# A minibinder for a winged helix-turn-helix protein

The binder covers a broad surface on a winged helix-turn-helix DNA-binding protein from Anaerotignum lactatifermentans: the edge of the N-terminal strand, one face of the following helix, and a largely hydrophobic patch of strands and loops. The 66-residue binder pairs its third strand with that edge, lays a loop against the helix and rests its sheet on the patch.

Target sequence: MIAVKENRQSLEQKIVELVSEYQALKIEQVEKYFGLPSETMAKAFRKLVKKGRISLDQEAGIIRAAKDIREDMKLIRSFWLVLDFLDDCDYHGAAHFPLMLEMYRSGSVYSVFYCMEGDELVICRSIQPLQQSICFQPIVLLEDQAQIEKMSELNAVFCTVEEHGEVAYFTYES

Starting binder: MYLIVIKPYSPETGHLKAKYQVEVPVEEETEEVERELVRIGEAIADALEELGFDPVVKIYKLKTPQ

Predicted starting complex, target first:
């Protein structure tokens, strides 16, 4: 990685940049991302709310870039993968349909797709054309492990995520 | 190959305003090629500053699949 232009960033600036990248994330995810003491994070969040830079929804446990942002729970669930790979991740960011997000690790591209129950064929058809454009590794986040049987032709890493972010990975080759 | 990632931020709010990704396939990954890409990235950053953004510009070297 070559940084052509980069800013020195306070913790507050880093939080705003992360939240504005994904538009909304769980409070728990942002805390784990920075790995700082809870009181340090809470102080930073309060300052940012006072400045109008983020919106906290304590009841839902969500941080939003703005109060009127409607969160994408598929993207939020996908962000657990970013946390799972964070130590080795050179770049991560929200992506455009059909992807949820991308991670660049050690020169490899990992493209994350979210596969709702019933969407297995659509996701398979979405991945096939993209594998021709650049070198990347598709990761398919599933709602249920049983979905893999409907996607057995796809050469991808499959995973599931639990409520608090535990990720399980499966590899099935056709 | 190379990937150029360009992120203009708002200097007022710190929010990400846009994100651009440019894939640059090259015949050889040389210091000369990297120097040219840095010059292009600097020109992009300068243009974004003139438009009133706070830009971040980074270049990643991608491996081909095995």
């Amino acid at each position: 990685m070559i940084a052509v232009k980069e800013n020195r960033q306070s913790l507050e600036q880093k939080i705003v940049e992360l939240v504005s990248e994904y538009q909304a994330l769980k409070i728990e995810q942002v805390e784990k991302y920075f790995g700082l003491p809870s009181e340090t994070m809470a102080k930073a969040f309060r300052k940012l709310v006072k400045k109008g830079r983020i919106s906290l929804d304590q009841e839902a446990g969500i941080i939003r870039a703005a109060k009127d942002i409607r969160e994408d729970m598929k993207l939020i669930r996908s962000f657990w993968l970013v946390l799972d790979f964070l130590d080795d991740c050179d770049y991560h960011g929200a992506a455009h349909f059909p992807l949820m997000l991308e991670m660049y690790r050690s020169g490899s591209v990992y493209s994350v797709f979210y596969c709702m129950e019933g969407d297995e064929l659509v996701i398979c058809r979405s991945i096939q054309p993209l594998q021709q454009s650049i070198c990347f590794q598709p990761i398919v986040l599933l709602e249920d492990q049983a979905q893999i049987e409907k996607m057995s032709e796809l050469n991808a890493v499959f995973c599931t995520v639990e409520e608090h972010g535990e990720v399980a990975y499966f590899t099935y080759e056709s | 190959m190379y990937l150029i990632v360009i992120k203009p931020y708002s200097p007022e709010t710190g929010h990400l305003k846009a994100k651009y990704q440019v894939e640059v396939p090259v015949e050889e990954e040389t210091e000369e090629v990297e120097r040219e890409l840095v010059r292009i990235g600097e020109a992009i950053a300068d243009a974004l500053e003139e438009l009133g953004f706070d830009p971040v510009v980074k270049i990643y070297k991608l491996k081909t699949p095995q």

All structures and binding effects here are predicted by computation, and none has been measured. Each mutant is compared with the baseline, the best design so far. Target residues are marked as such, and all others belong to the binder.

## The hydrophobic patch and the strand edge

Q: E23, in the second strand, lies against target I134. What does E23F do?

A: Predicted binding is unchanged, and the starting design remains the baseline. F23 finds no lasting contact, while Q21 gains a hydrogen bond to target E102. A hydrophobic ring near a hydrophobic residue does not necessarily settle against it.

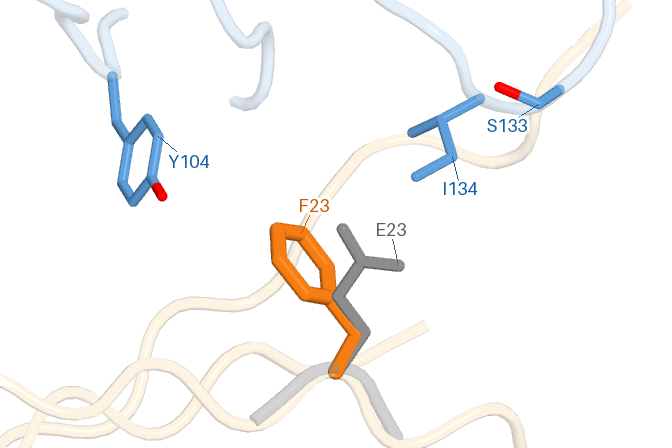
E23F with target Y104, S133 and I134, showing the old side chain in gray, the new one in orange and target residues in blue. Here and below, any dashes link polar atoms that lie close in one sampled model; some don't hold up in repeat predictions, and the text doesn't count them.

Q: L62, in the third strand, rests on target Y104 and V109. How does L62I fare?

A: Predicted binding is greatly improved, and this mutant becomes the baseline. I62 keeps both contacts and, in this model, also reaches target C135. Q21 gains hydrogen bonds to target E102 and Y104, P65 meets target I134, and V5 leaves target Y91. Isoleucine branches close to the backbone and favors strands, so it may seat the sheet better on the patch.

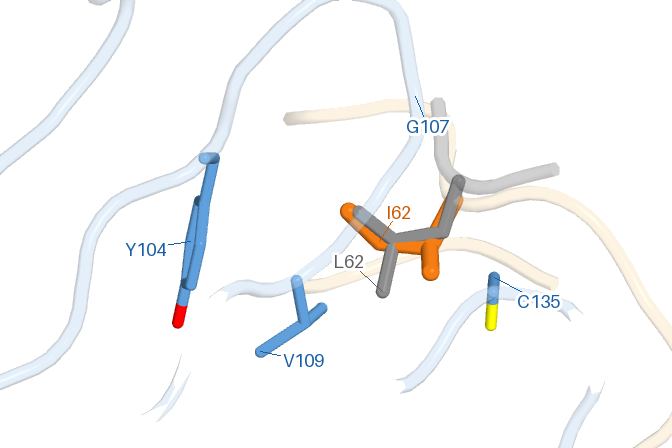
L62I with target Y104, G107, V109 and C135.

Q: V56, in the third strand, only grazes target K5 and N7. What happens with V56S?

A: It ranks about the same, so valine stays. S56 brushes target K5, and V5 regains target Y91. This side chain probably contributes little to the interface.

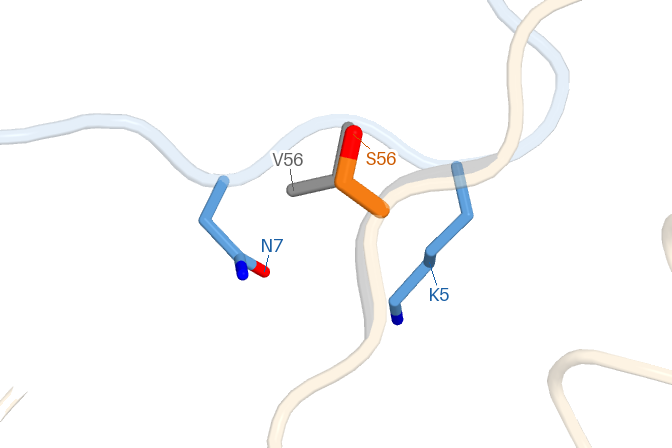
V56S with target K5 and N7.

Q: K61, in the third strand, brushes target G107, and P65, in the tail, rests on target I134. What does K61M+P65I do?

A: The pair ranks far worse and is dropped. Neither new side chain holds a target contact, and Q21 loses its hydrogen bond to target Y104, although V5 meets target Y91. The end of the strand may sit less securely, but this mutant alone cannot assign the loss to either swap.

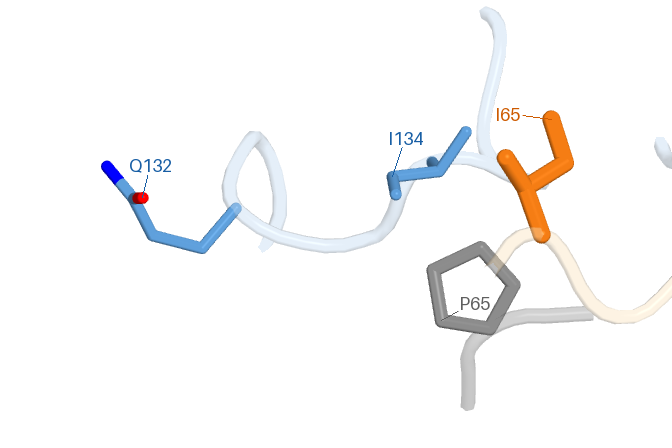
P65I with target Q132 and I134.

Q: K7, in the first strand, forms a salt bridge with target E21, and I62 touches target Y104, V109 and C135. How does K7L+I62M compare?

A: Predicted binding is sharply reduced, and neither swap is kept. The binder cannot be placed reliably, so its new contacts are unknown. Leucine cannot form the salt bridge, and flexible methionine may fit the patch less well. Either or both could be responsible.

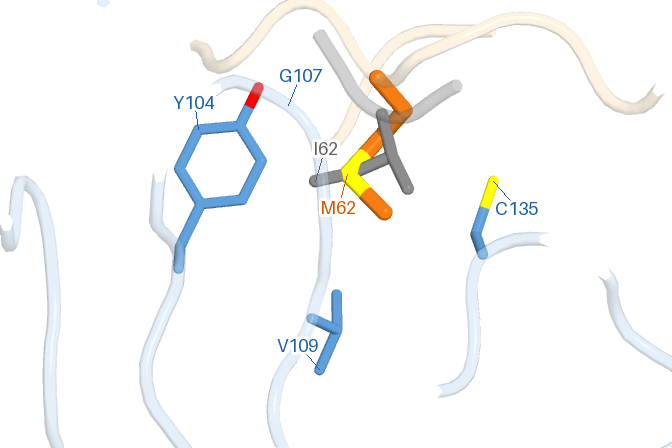
I62M with target Y104, G107, V109 and C135.

Q: P65 lies against target I134. What does P65I do alone?

A: Predicted binding is unchanged, and proline stays. I65 touches target S133, I134 and C135 and makes a backbone hydrogen bond with that serine, to no evident benefit. The earlier loss with K61M+P65I therefore seems to come from K61M or from the combination.

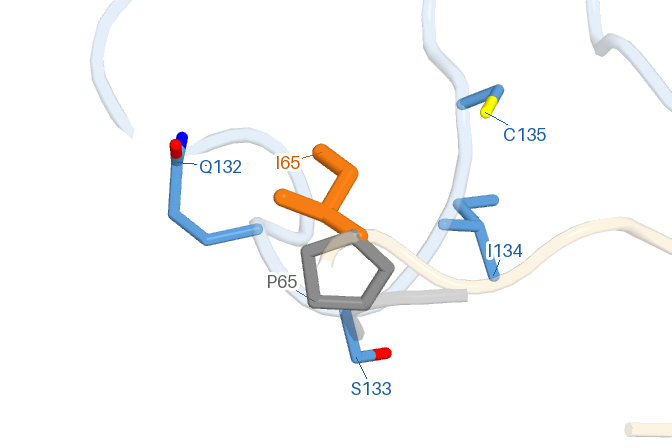
P65I with target Q132, S133, I134 and C135.

## The target helix and the binder's periphery

Q: Y9, in the first strand, leans on target E17. What follows from Y9E?

A: The swap is predicted to impair binding severely and is discarded. E9 has no stable contact, and the binder shifts. G14 loses its backbone hydrogen bond to target Q13 and H15 leaves target V16 and S20, while M1, L3 and V5 gain contacts with the patch's tyrosines. Charge repulsion is a likely cause, since this helix presents the acidic target residues E17 and E21.

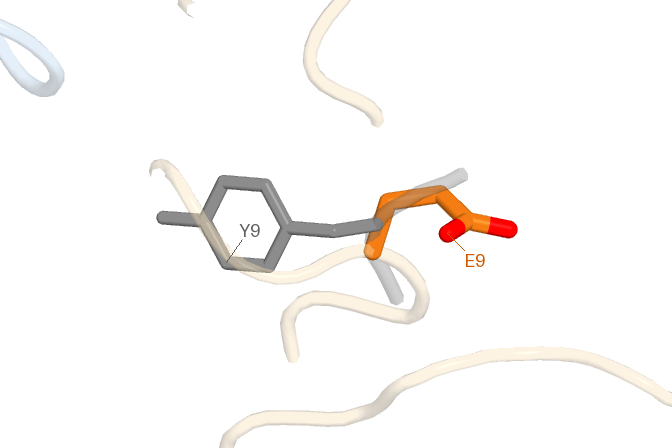
Y9E, with the old binder laid onto the new pose.

Q: In the current baseline, neither E23 in the second strand nor E36 in the binder's helix consistently touches the target. What does E23P+E36A do?

A: It ranks better, and both swaps join the baseline. The new residues also stay clear of the target, and Q21 loses its hydrogen bond to target Y91. The contacts do not explain the gain, and neither swap can be credited alone.

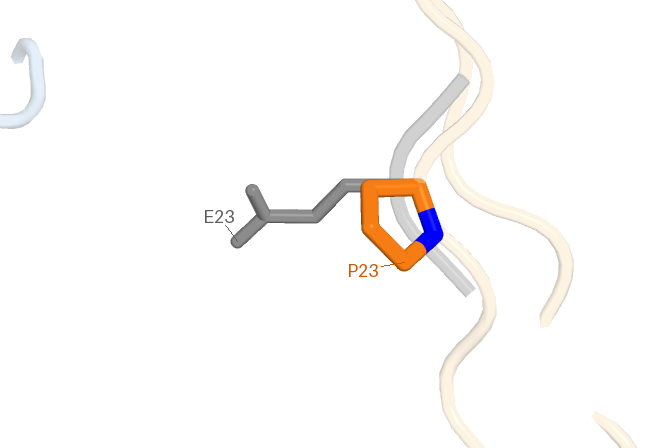
E23P, with no target residue close enough to be drawn.

Q: H15, in the loop after the first strand, touches target V16, S20 and A65 and hydrogen-bonds to the backbone of target R53. How does H15N fare?

A: Predicted binding is greatly reduced, so histidine stays. N15 hydrogen-bonds to target R53 but loses the ring's packing. E12 loses its backbone bond to target R53, and L16 loses both its backbone bond to target S20 and its contact with target E21. New polar contacts from K7 and Y9 to target E17, and from Q21 to target Y91, do not compensate. The histidine ring probably helps position the whole loop.

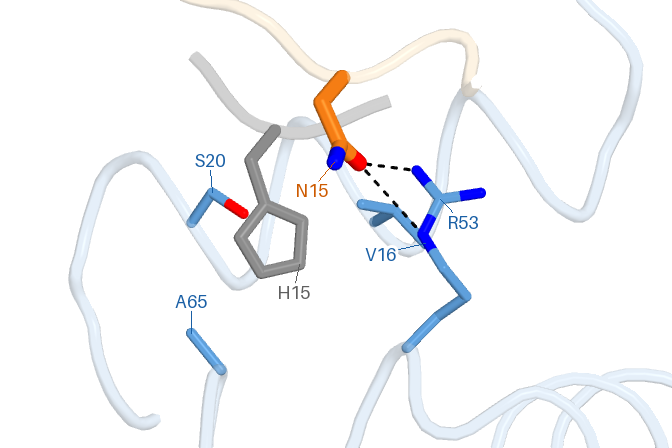
H15N with target V16, S20, R53 and A65.

Q: H15 sits among target V16, S20, R53 and A65, while I62 now rests on target Y104 and V109. What happens with H15Y+I62H?

A: This mutant ranks far worse and is set aside. Y15 touches target Q13, V16, L48 and R53 but leaves target S20 and A65, and E12 and L16 lose the same contacts as with H15N. H62 keeps isoleucine's partners and adds target S108 and C135. Tyrosine may be too large to seat the loop, and histidine too polar for the patch, but their effects cannot be separated.

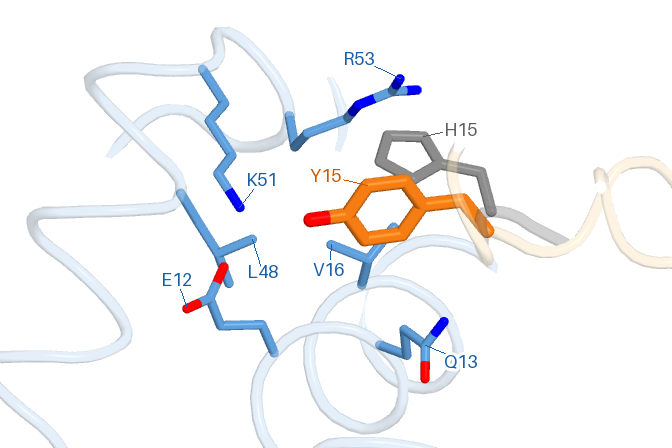
H15Y with target Q13, V16, L48 and R53, the old binder laid onto the new pose.

Q: Y9 lies against target E17, and K63, in the tail, touches target G107 and shares a backbone hydrogen bond with it. What does Y9R+K63N do?

A: Predicted binding is about the same, and the baseline stands. R9 forms a salt bridge with target E17 and hydrogen bonds to target N7 and Q9. N63 keeps the backbone bond, which does not require lysine. Unlike glutamate, arginine complements the acidic helix, which may explain why it is tolerated in this pair. E12 and H15 lose their bonds to target R53, and H15 leaves target A65, so gains and losses may cancel.

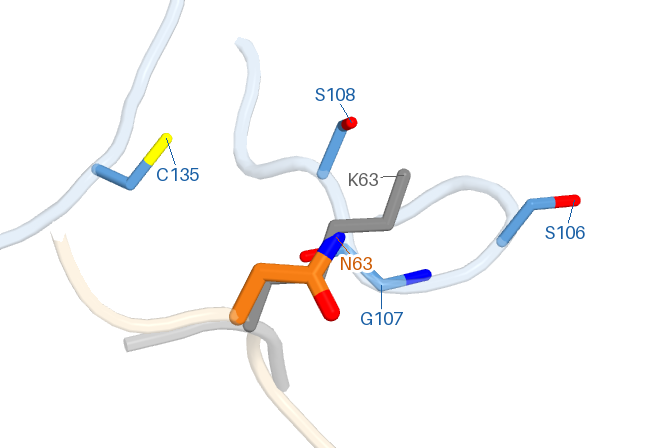
K63N with target S106, G107, S108 and C135.

## Around target Y104 and the binder's tail

Q: L3, in the first strand, touches target Y104. How does L3V compare?

A: The swap is predicted to improve binding and is carried forward. V3 still touches target Y104, and Q21 recovers its hydrogen bond to target Y91. As at position 62, a strand-favoring, beta-branched residue replaces leucine, and it may let the sheet settle more closely.

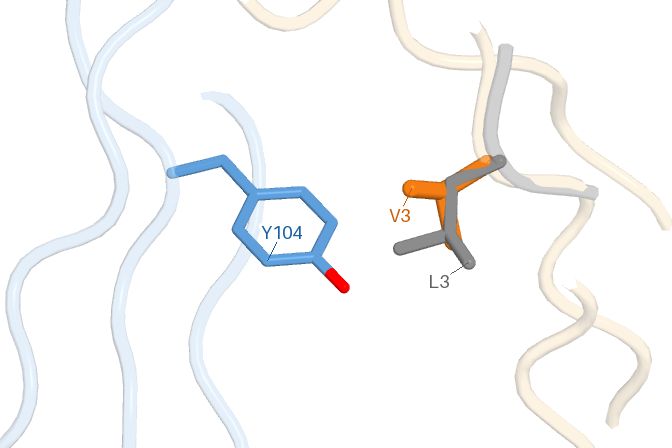
L3V with target Y104.

Q: P65 now lies against target I134 and C135. What follows from P65K?

A: It ranks level with the baseline and is not kept. K65 retains target I134, leaves target C135 and hydrogen-bonds to the backbone of target Q131. With proline, isoleucine and lysine ranking alike, this position appears permissive.

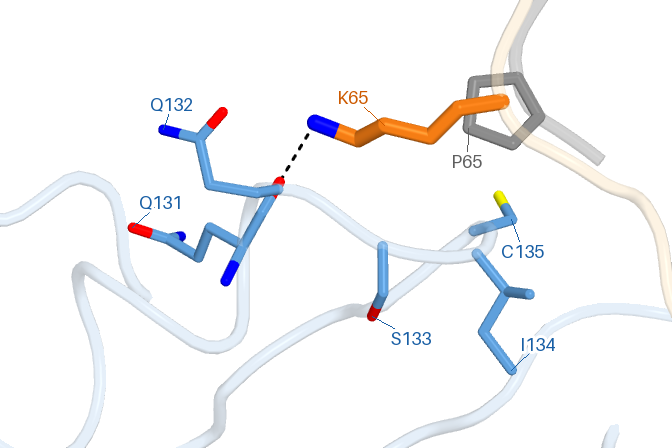
P65K with target residues Q131 through C135.

## The target's N-terminal strand

Q: E49, in the binder's helix, forms a salt bridge with target K5. What does E49Q do?

A: Predicted binding is unchanged, and glutamate stays. Neutral Q49 loses the bridge and only skims target K5. The charge pair seems to add little, perhaps because water competes for both partners.

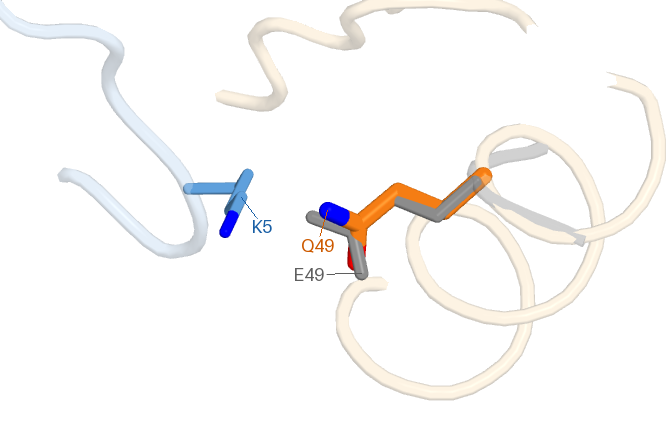
E49Q with target K5.

Q: K58, in the third strand, touches target M1, A3 and E6, forming a salt bridge with the last. How does K58R fare?

A: The two rank about equally, so lysine is retained. R58 keeps the bridge and the contact with target M1 but leaves target A3. Either long, positive side chain apparently serves.

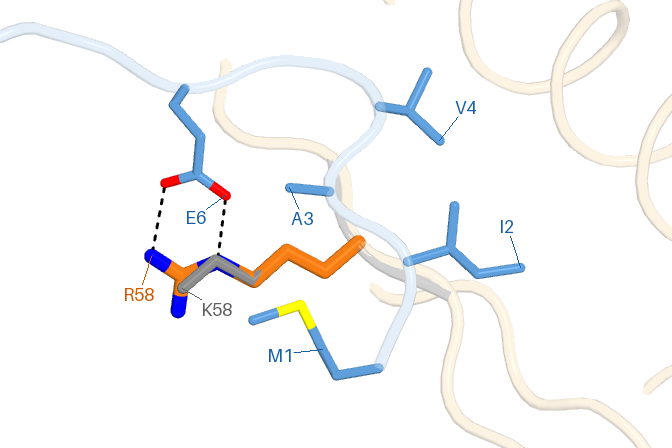
K58R with target M1, A3 and E6.

Q: In this baseline, V56 rests against target E6 and N7. What does V56S do here?

A: Predicted binding is again unchanged, and the baseline holds. S56 makes only glancing contact with target K5 and N7. The strands pair through the backbones of V57 and I59, which probably explains why this side chain matters little.

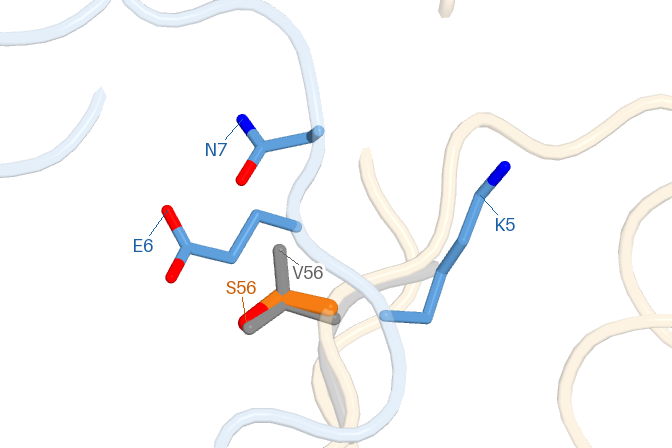
V56S with target K5, E6 and N7.

## The whole interface

The best design is L3V+E23P+E36A+L62I. It ranks far better than the start, and its interface is predicted with confidence.

Final binder: MYVIVIKPYSPETGHLKAKYQVPVPVEEETEEVERALVRIGEAIADALEELGFDPVVKIYKIKTPQ

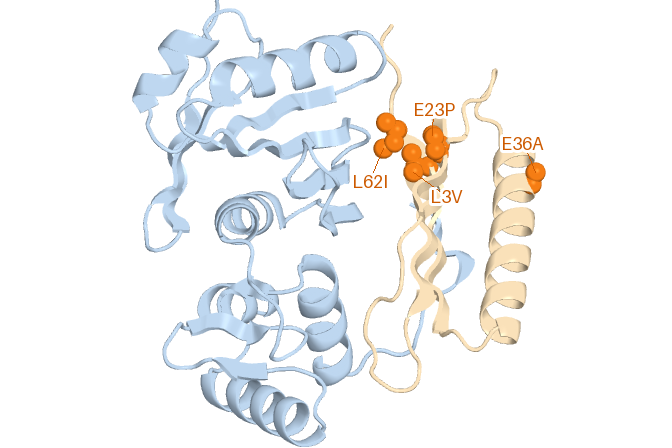
The final complex, with the target in pale blue, the binder in pale orange and side chains that differ from the start as orange spheres.

On the hydrophobic patch, the predictions favor beta-branched, nonpolar side chains over leucine: isoleucine at 62 against target Y104 and V109, and valine at 3 against target Y104. Beside them, Q21 supplies hydrogen bonds to target Y91, E102 and Y104, while V57 and I59 pair with the target's N-terminal strand, although these three positions are never varied. P23 and A36 are favored as a pair, without steady target contact.

At the target helix, the predictions favor histidine at 15, with it and L16 seated against target S20. Position 9 suits tyrosine and also accepts arginine, at least alongside K63N. Positions 49, 56, 58 and 65 tolerate the single swaps tried.

The predictions argue against glutamate at 9 and asparagine at 15, and against the pairs K61M+P65I, K7L+I62M and H15Y+I62H. Overall, they favor a well-seated loop, compact hydrophobic packing on the patch and no added negative charge facing the acidic helix.